Editing a nanobody against a Bacteroidota protein

The starting design is a 115-residue nanobody that lies across several strands of its target, a carboxypeptidase regulatory-like domain-containing protein from Bacteroidota. Every structure here is computed, and every change in binding is a model's prediction rather than a measurement.

Target: MKNLTKNYLLLLLTFFILGKVDAQNSRTSTNDTVKLKSSVPFDSNAAKLSLDEGNSTIKGRISLTLPPADGAKTFYGSNLKVYLMPVTPYLLDFLELRKQEDPKRLKFAYLSPQAWKYRLEAMSNGAGEFAFYHMKPGKYYLEVYFPWQYSGYDNQYVGSEGNTDYYEKQYFKNNYDQMLSKMVEIKKDGSTEKVKLHKFVVGRR

Starting binder: QVQLVESGGGLVQAGGSLRLSCAASGFTFFFKLSAWYRQAPGKEREWVAAIGREGSIIKYADSVKGRFTISRDNAKNTVYLQMNSLKPEDTAVYYCYVIFYIEYWGQGTQVTVSA

Computed backbone of the complex, before any changes:
């Protein structure tokens, strides 16, 4: 009886170790894109049940705040699509894979179409506010891409006369998306959970 | 609903040029990766070119390097493939490919290069 239990434990450990190898060895080509795929099974039934109707609400707001050197101005993310997904082992593994992305090698992670199917979407209003109604208790992951344009100028030294230095403005414009995300837990049915999808933008030149 | 609309395919003589376009709707197209693939009759689909989100990382298959140029216009959510010095071997269905949250494929556009 003890030896049978010990052998069963060893077989289980070997099975778990082998089950993770494919996700780490997904690279195939030096001149092709690298696609990071989760090998964790997606439980579509659990995800579907998490998105069934409940009596709770998630309310939130989307914003970016500039550093003090740039005036510390806050921009609200109006008319943006917020994605909500139930937290599953599959999603957590995908989020870990996404940390391994390498744009220089065109190495990116992506969801399976099945996992992507079980999501909710909400649009933010002119004040950057959004809501998800009729939610059940559970854990949810919220994400939004905030298109953000940063513009300004640098003063370029162009000469001196006596003790006076002269400068000319050189204008620039950069376009960046900011990814904003949050984990939200609804503990009791009927509650309203408030969330901020917010980031402090580091100054750019 | 994300859609990829391909255009610019057709018939051209060897040595000629074509410009393929792939316009995306339903999300911000430039976020991760865009690519072109092609499939000739009786062959497996092969990668042709890829361009990253910011447009600074670009890769080509050896068979098209120097002849093809991939580019993107983030304001139009459009990816282009400029194909110059076309050869009969370039005859294939060309597929647009994009990664946002999931991978998306276009329906394909036929390119035929006659001798």
């Amino acid at each position: 009886m003890k030896n049978l239990t010990k052998n069963y434990l060893l077989l289980l450990l070997t099975f778990f170790i082998l089950g993770k190898v494919d996700a780490q060895n997904s690279r195939t080509s030096t001149n092709d894109t690298v696609k990071l795929k989760s090998s964790v099974p997606f439980d579509s039934n659990a995800a579907k049940l998490s998105l069934d109707e409940g009596n709770s609400t998630i309310k939130g707001r989307i914003s970016l705040t500039l550093p003090p050197a740039d005036g510390a101005k806050t921009f609200y993310g109006s008319n943006l699509k917020v994605y909500l997904m139930p937290v599953t082992p599959y999603l957590l593994d995908f989020l870990e894979l996404r940390k391994q992305e390498d744009p220089k090698r065109l190495k990116f992670a992506y969801l399976s179409p099945q996992a992507w199917k079980y999501r909710l979407e909400a649009m933010s209003n002119g004040a950057g506010e959004f809501a998800f109604y009729h939610m059940k208790p559970g854990k949810y992951y919220l994400e939004v891409y905030f298109p953000w344009q940063y513009s300004g100028y640098d003063n370029q030294y162009v000469g001196s006369e006596g003790n006076t230095d002269y400068y000319e403005k050189q204008y620039f414009k950069n376009n960046y998306d900011q990814m904003l995300s949050k984990m939200v837990e609804i503990k009791k049915d009927g509650s309203t959970e408030k969330v901020k999808l917010h980031k402090f933008v580091v100054g750019r030149r | 609903q994300v859609q990829l609309v391909e255009s610019g395919g057709g018939l051209v003589q060897a040595g000629g040029s074509l410009r393929l376009s792939c316009a995306a709707s339903g999300f911000t197209f430039f976020f991760k990766l865009s690519a072109w693939y092609r499939q000739a009759p009786g062959k497996e689909r092969e990668w042709v070119a890829a361009i990253g989100r910011e447009g600074s990382i670009i890769k080509y298959a050896d068979s098209v390097k120097g002849r093809f140029t991939i580019s993107r216009d983030n304001a139009k959510n459009t990816v282009y493939l400029q194909m110059n010095s076309l050869k009969p071997e370039d005859t294939a269905v060309y597929y647009c490919y994009v990664i946002f949250y999931i991978e998306y494929w276009g329906q394909g556009t036929q390119v035929t290069v006659s001798a």

Numbering runs sequentially along each chain, not by an antibody scheme. The binder's CDR3 makes much of the contact: Y101 sits among the target's Y83, L111, W116, E143 and Y145, and E103 forms a salt bridge with the target's K35. CDR1 covers the target's F108, and CDR2 meets a target loop at K104 and L106.

The first design makes the CDR2 edit G52A, where the glycine only grazes the target's L106. The variant is predicted to engage the target more strongly than the starting design. The new methyl group rests against the target's F108, probably filling a little space beside the ring. This design becomes the running best.

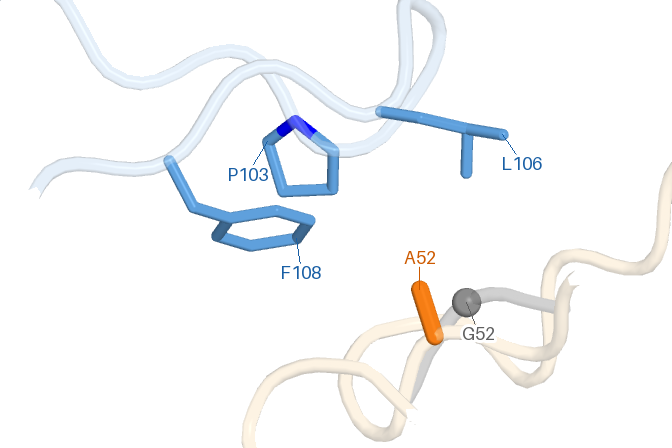
G52A near the target's P103, L106 and F108, with the old side chain gray, the new one orange and target residues blue. Each close-up shows one of several predicted models, with close polar atoms joined by dashes; some don't hold up in repeat predictions, and the text doesn't count them.

Next come L33H, I99M, Y101H and E103P. On the target, L33 touches T33 and F108, I99 brushes F108 through Y110, Y101 fills its site beside W116, and E103 pairs with K35. The prediction is a far less potent binder than the running best. The pose shifts and the salt bridge disappears. Proline also constrains the CDR3 backbone, though no one edit can be blamed.

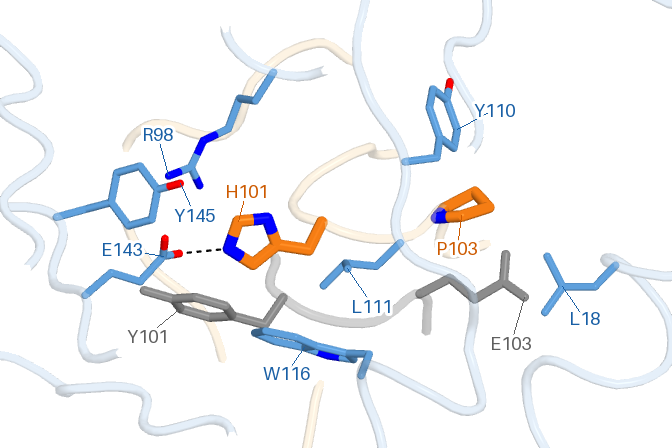
Y101H and E103P with the target's Y110, L111, W116, E143 and Y145.

Another design combines S56G, I57T, I99L and Y104M. S56 has no steady partner, I57 lies on the target's P103 and K104, I99 skims its F108 through Y110, and Y104 skims its W116. Predicted binding is enhanced, and all four edits carry forward. L99 packs against the target's F108 and Y110, and T57 against its K104 and L106, while G56 and M104 make no lasting contact. Leucine's fit against two rings is a plausible reason, but it is not isolated.

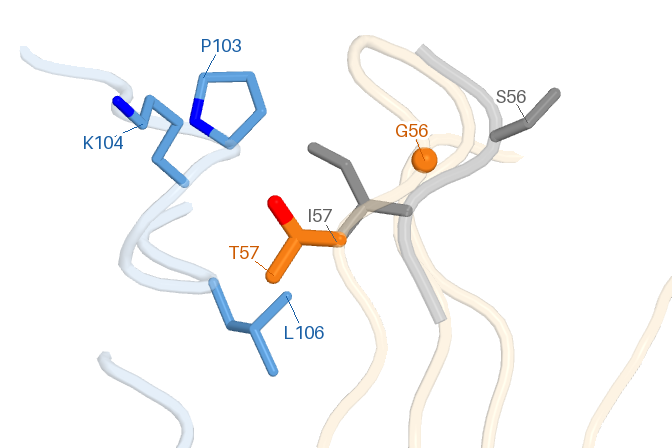
I57T and S56G beside the target's P103, K104 and L106.

F29G and M104W replace a phenylalanine that grazes the target's Y83 and Y145 and a methionine with no steady partner. This variant is predicted to engage the target more strongly and becomes the running best. W104 packs on the target's W116. G29 contributes little directly, but its neighbor T28 gains the target's L80 and K81, and F30 gains its F146. Removing the ring may let CDR1 settle, though the tryptophan could equally explain the gain.

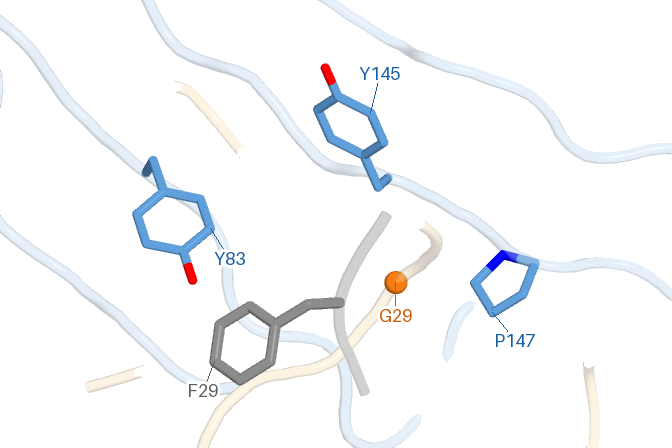
F29G with the target's Y83, Y145 and P147.

The following design carries F27L, F30I, A50P and F100W. F27 has no steady contact and A50 brushes the target's L106, while F30 spans the target's Y145, F146, P147, D177 and Q178 and F100 rests on its Y83 and Y145. These edits are expected to make the binder far less potent than the running best. The pose moves, I30 keeps only the target's D177, and W100 only its Y145. Losing so much ring packing is a likely cost.

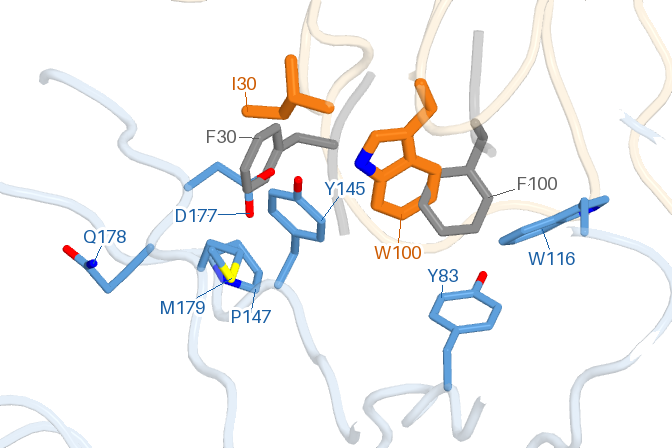
F30I and F100W with the target's Y83, Y145, P147, D177 and Q178.

R53V and Y101D alter an arginine that forms a salt bridge with the target's D177 and a tyrosine that hydrogen-bonds to its E143. Modelled binding is diminished. Valine loses the bridge, and D101 pairs with the target's R98 but sits close to the like charge of E143. Either the lost attraction or the new repulsion could be responsible.

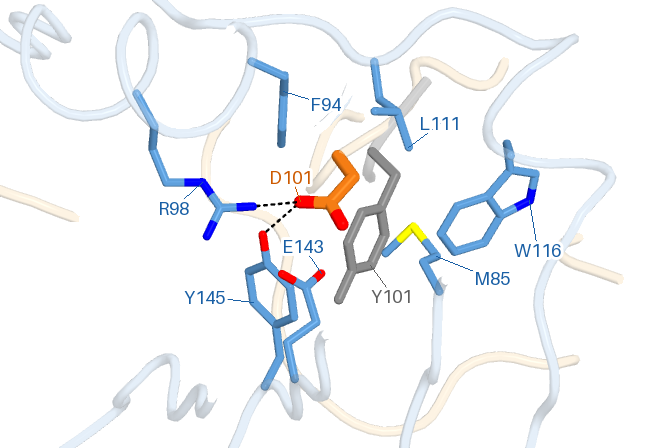
Y101D with the target's F94, R98, W116, E143 and Y145.

In K59Y with I102K, the old lysine lies on the target's L106 and the isoleucine on its L111 and W116. The variant is predicted to engage the target far less strongly than the running best. Y59 keeps the same partner, but K102 loses L111, the pose shifts, and the binder's F30 sheds much of its packing. A charge may suit this greasy patch poorly.

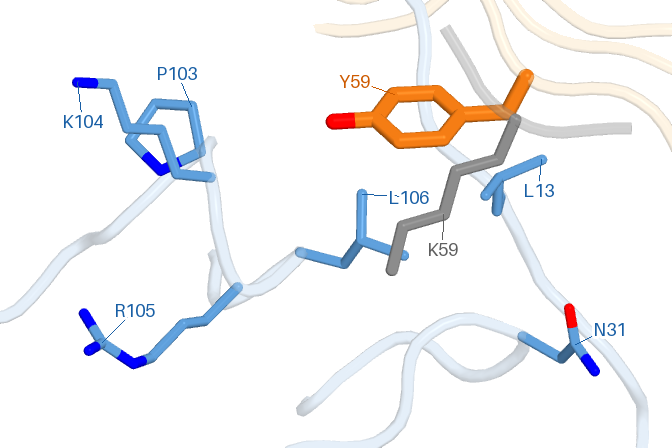
K59Y near the target's P103, K104, R105 and L106.

G26N and T57S change a glycine that just reaches the target's K81 and a threonine packed on its K104 and L106. The pair is predicted to make the binder less potent. N26 adds little, while S57 hydrogen-bonds to the target loop's backbone but leaves L106. Threonine's methyl may be useful here, although the binder's F30 also loses packing.

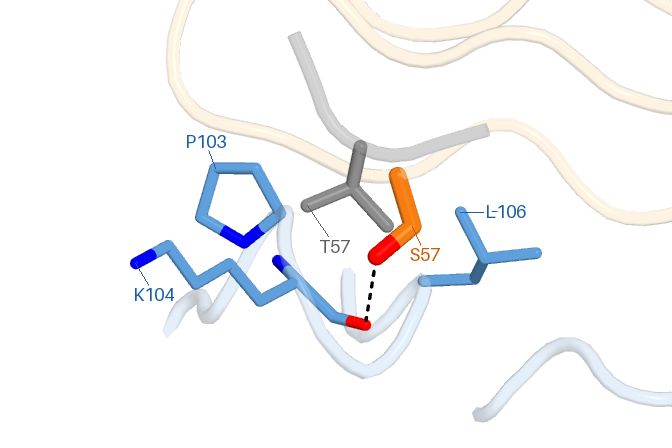
T57S beside the target's P103, K104 and L106.

L33D alone replaces a CDR1 leucine resting on the target's F108. Computed binding is diminished. The aspartate still touches that ring, but a carboxylate probably pays for shedding water against a nonpolar surface. The binder's F30 loses contacts too.

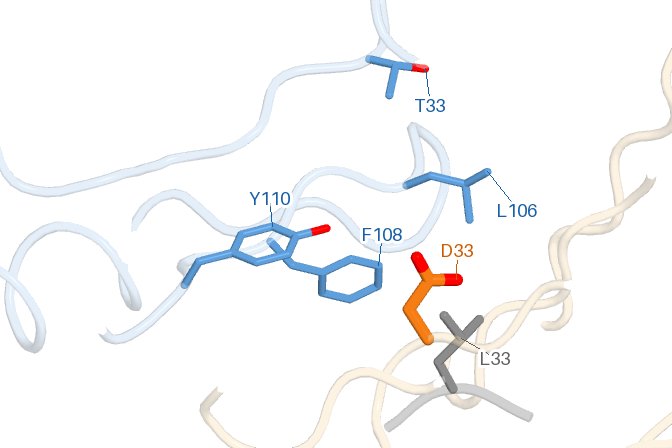
L33D with the target's T33, L106, F108 and Y110.

Y97F and Y101F remove two hydroxyls from residues that hydrogen-bond to the target's Y110 and E143, respectively. The variant is predicted to engage the target about as strongly as the running best, which stays in place. F97 packs on Y110, and F101 keeps the tyrosine's packing and its backbone bond to the target's L111. Neither hydroxyl seems essential.

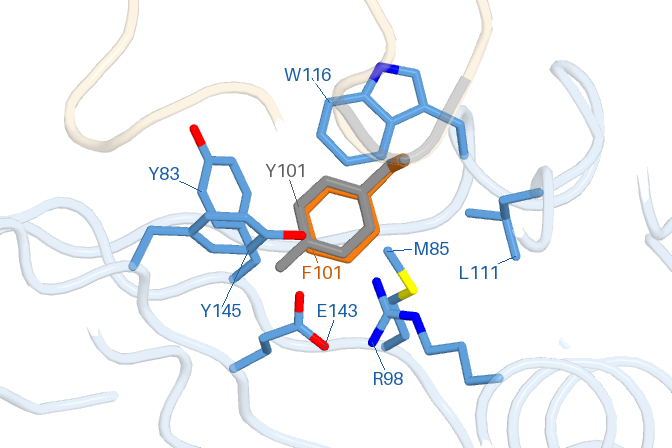
Y101F among the target's Y83, M85, L111, W116, E143 and Y145.

Next are T28R, F30W, I102K and E103F. On the target, T28 holds L80 and the K81 backbone, F30 covers the patch around F146, I102 touches L111 and W116, and E103 pairs with K35. The modelled binder is far less potent than the running best. R28 loses the hydrogen bond, W30 keeps only the target's Y145 and P147, K102 leaves L111, and F103 cannot form a salt bridge. These losses probably add up.

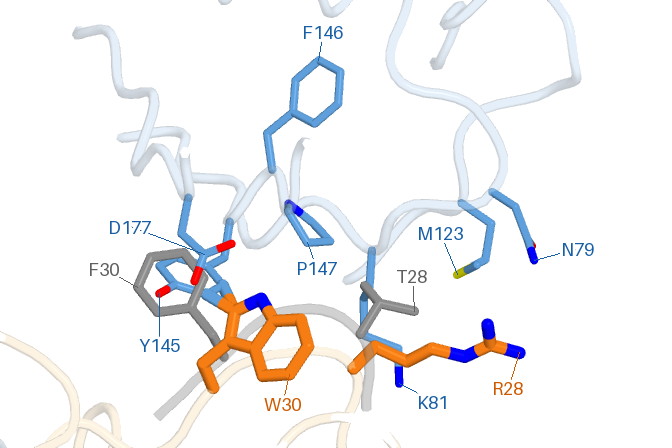
F30W and T28R with the target's K81, Y145, F146, P147 and D177.

Y97H and Y101S return to the tyrosine bonded to the target's Y110 and the one packed between its Y83 and W116. Predicted binding is roughly preserved, and the running best stands. H97 packs on Y110. S101 keeps the backbone bond and hydrogen-bonds to the target's R98, E143 and Y145, which may make up for the missing ring.

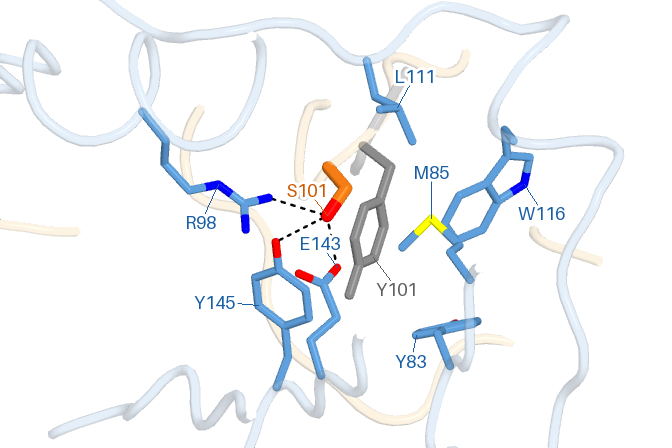
Y101S with the target's R98, L111, E143 and Y145.

Another design joins R53P, F100L, I102R and W104I. On the target, R53 pairs with D177, F100 covers Y83 and Y145, I102 touches L111 and W116, and W104 leans on W116. It is predicted to engage the target far less strongly than the running best. P53 and I104 have no steady partners, L100 hardly reaches Y83, and R102 trades L111 for the target's P113. Thinner packing and the lost salt bridge probably both matter.

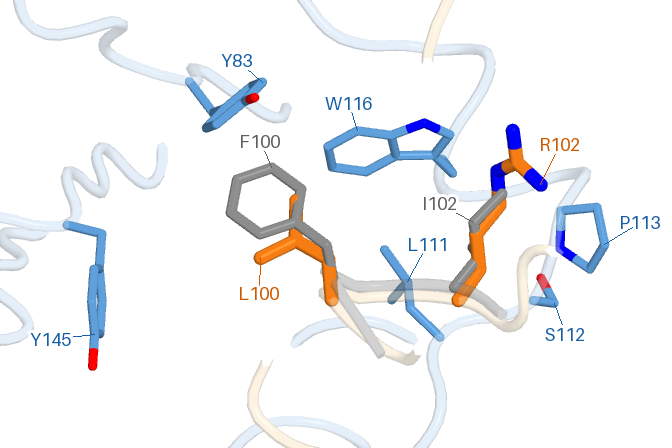
I102R and F100L with the target's Y83, L111, P113, W116 and Y145.

E54K, T57P, F100L and Y101F alter two residues on the target's P103 to L106 loop and two rings against its Y83 and Y145. They are expected to make the binder less potent. The pose shifts, K54 moves to the target's D177, P57 leaves L106, and L100 leaves Y83. F101 keeps its packing and was tolerated earlier, so the other edits are likelier causes.

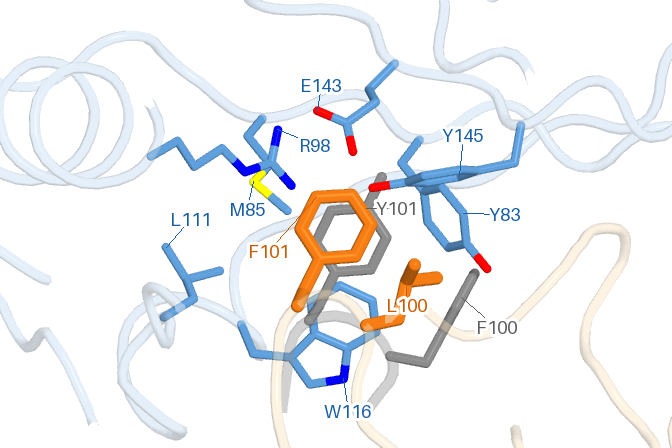
Y101F and F100L with the target's Y83, L111, W116, E143 and Y145.

L99Y alone replaces the leucine lying on the target's F108 and Y110. Modelled binding is greatly diminished. The tyrosine keeps both partners and adds a hydrogen bond to the target's A109 backbone, so local contacts do not explain the drop. The binder's T28 and F30 lose packing, suggesting that the extra bulk disturbs the fit elsewhere.

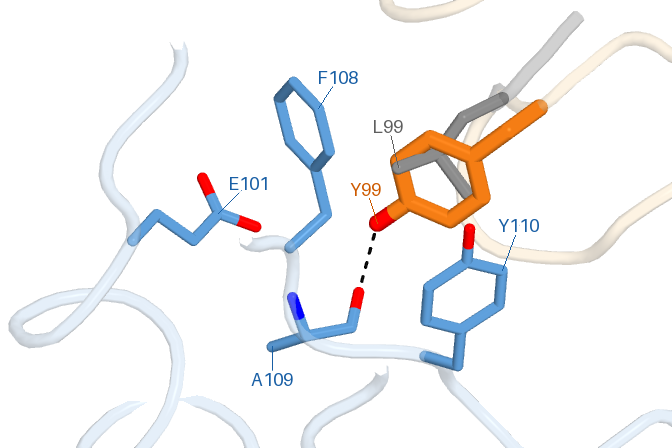
L99Y with the target's E101, F108, A109 and Y110.

Y101R alone replaces the tyrosine whose partners include the target's Y83, M85 and E143. The variant is predicted to engage the target less strongly than the running best. Arginine forms a salt bridge with E143 but approaches the target's positive R98 and gives up Y83 and M85. As serine was tolerated, charge seems a likelier problem than the missing ring.

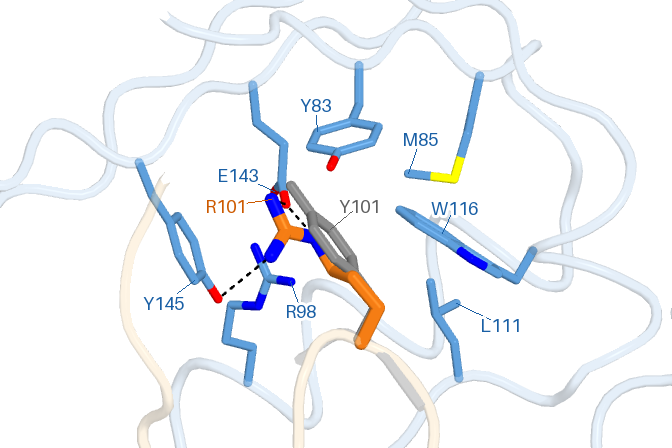
Y101R with the target's Y83, M85, R98, E143 and Y145.

The best design overall comes from the fourth trial and carries F29G, G52A, S56G, I57T, I99L and Y104W. Its modelled interface is confident, and its predicted binding is far better than the starting design's.

Final binder: QVQLVESGGGLVQAGGSLRLSCAASGFTGFFKLSAWYRQAPGKEREWVAAIAREGGTIKYADSVKGRFTISRDNAKNTVYLQMNSLKPEDTAVYYCYVLFYIEWWGQGTQVTVSA

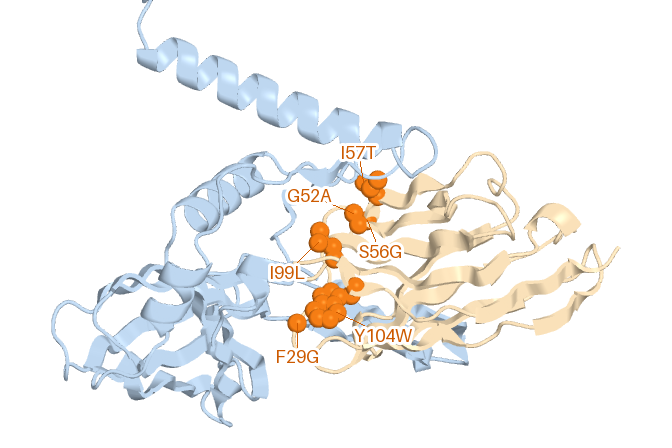
The final complex, with the target pale blue, the binder pale orange and side chains that differ from the start as orange spheres.

For this target, the predictions favor a binder with leucines at 33 and 99 against the target's F108, and single edits argue against an acid at 33 or a tyrosine at 99. Binder position 101 keeps its backbone bond to the target's L111 in every variant and accepts tyrosine, phenylalanine or serine. Designs with a charge there fare worse, probably because the target's R98 and E143 leave a like charge waiting for either sign.

With less certainty, since the edits came in groups, the predictions favor the binder's F30 and F100 against the target's Y145, and its I102 and W104 against the target's W116, with no lysine or arginine at 102. They also favor glycine at binder position 29, threonines at 28 and 57, and keeping the salt bridges from R53 and E103 to the target's D177 and K35. Alanine at 52 helps when tried alone, while every design that adds a proline is predicted to bind less well.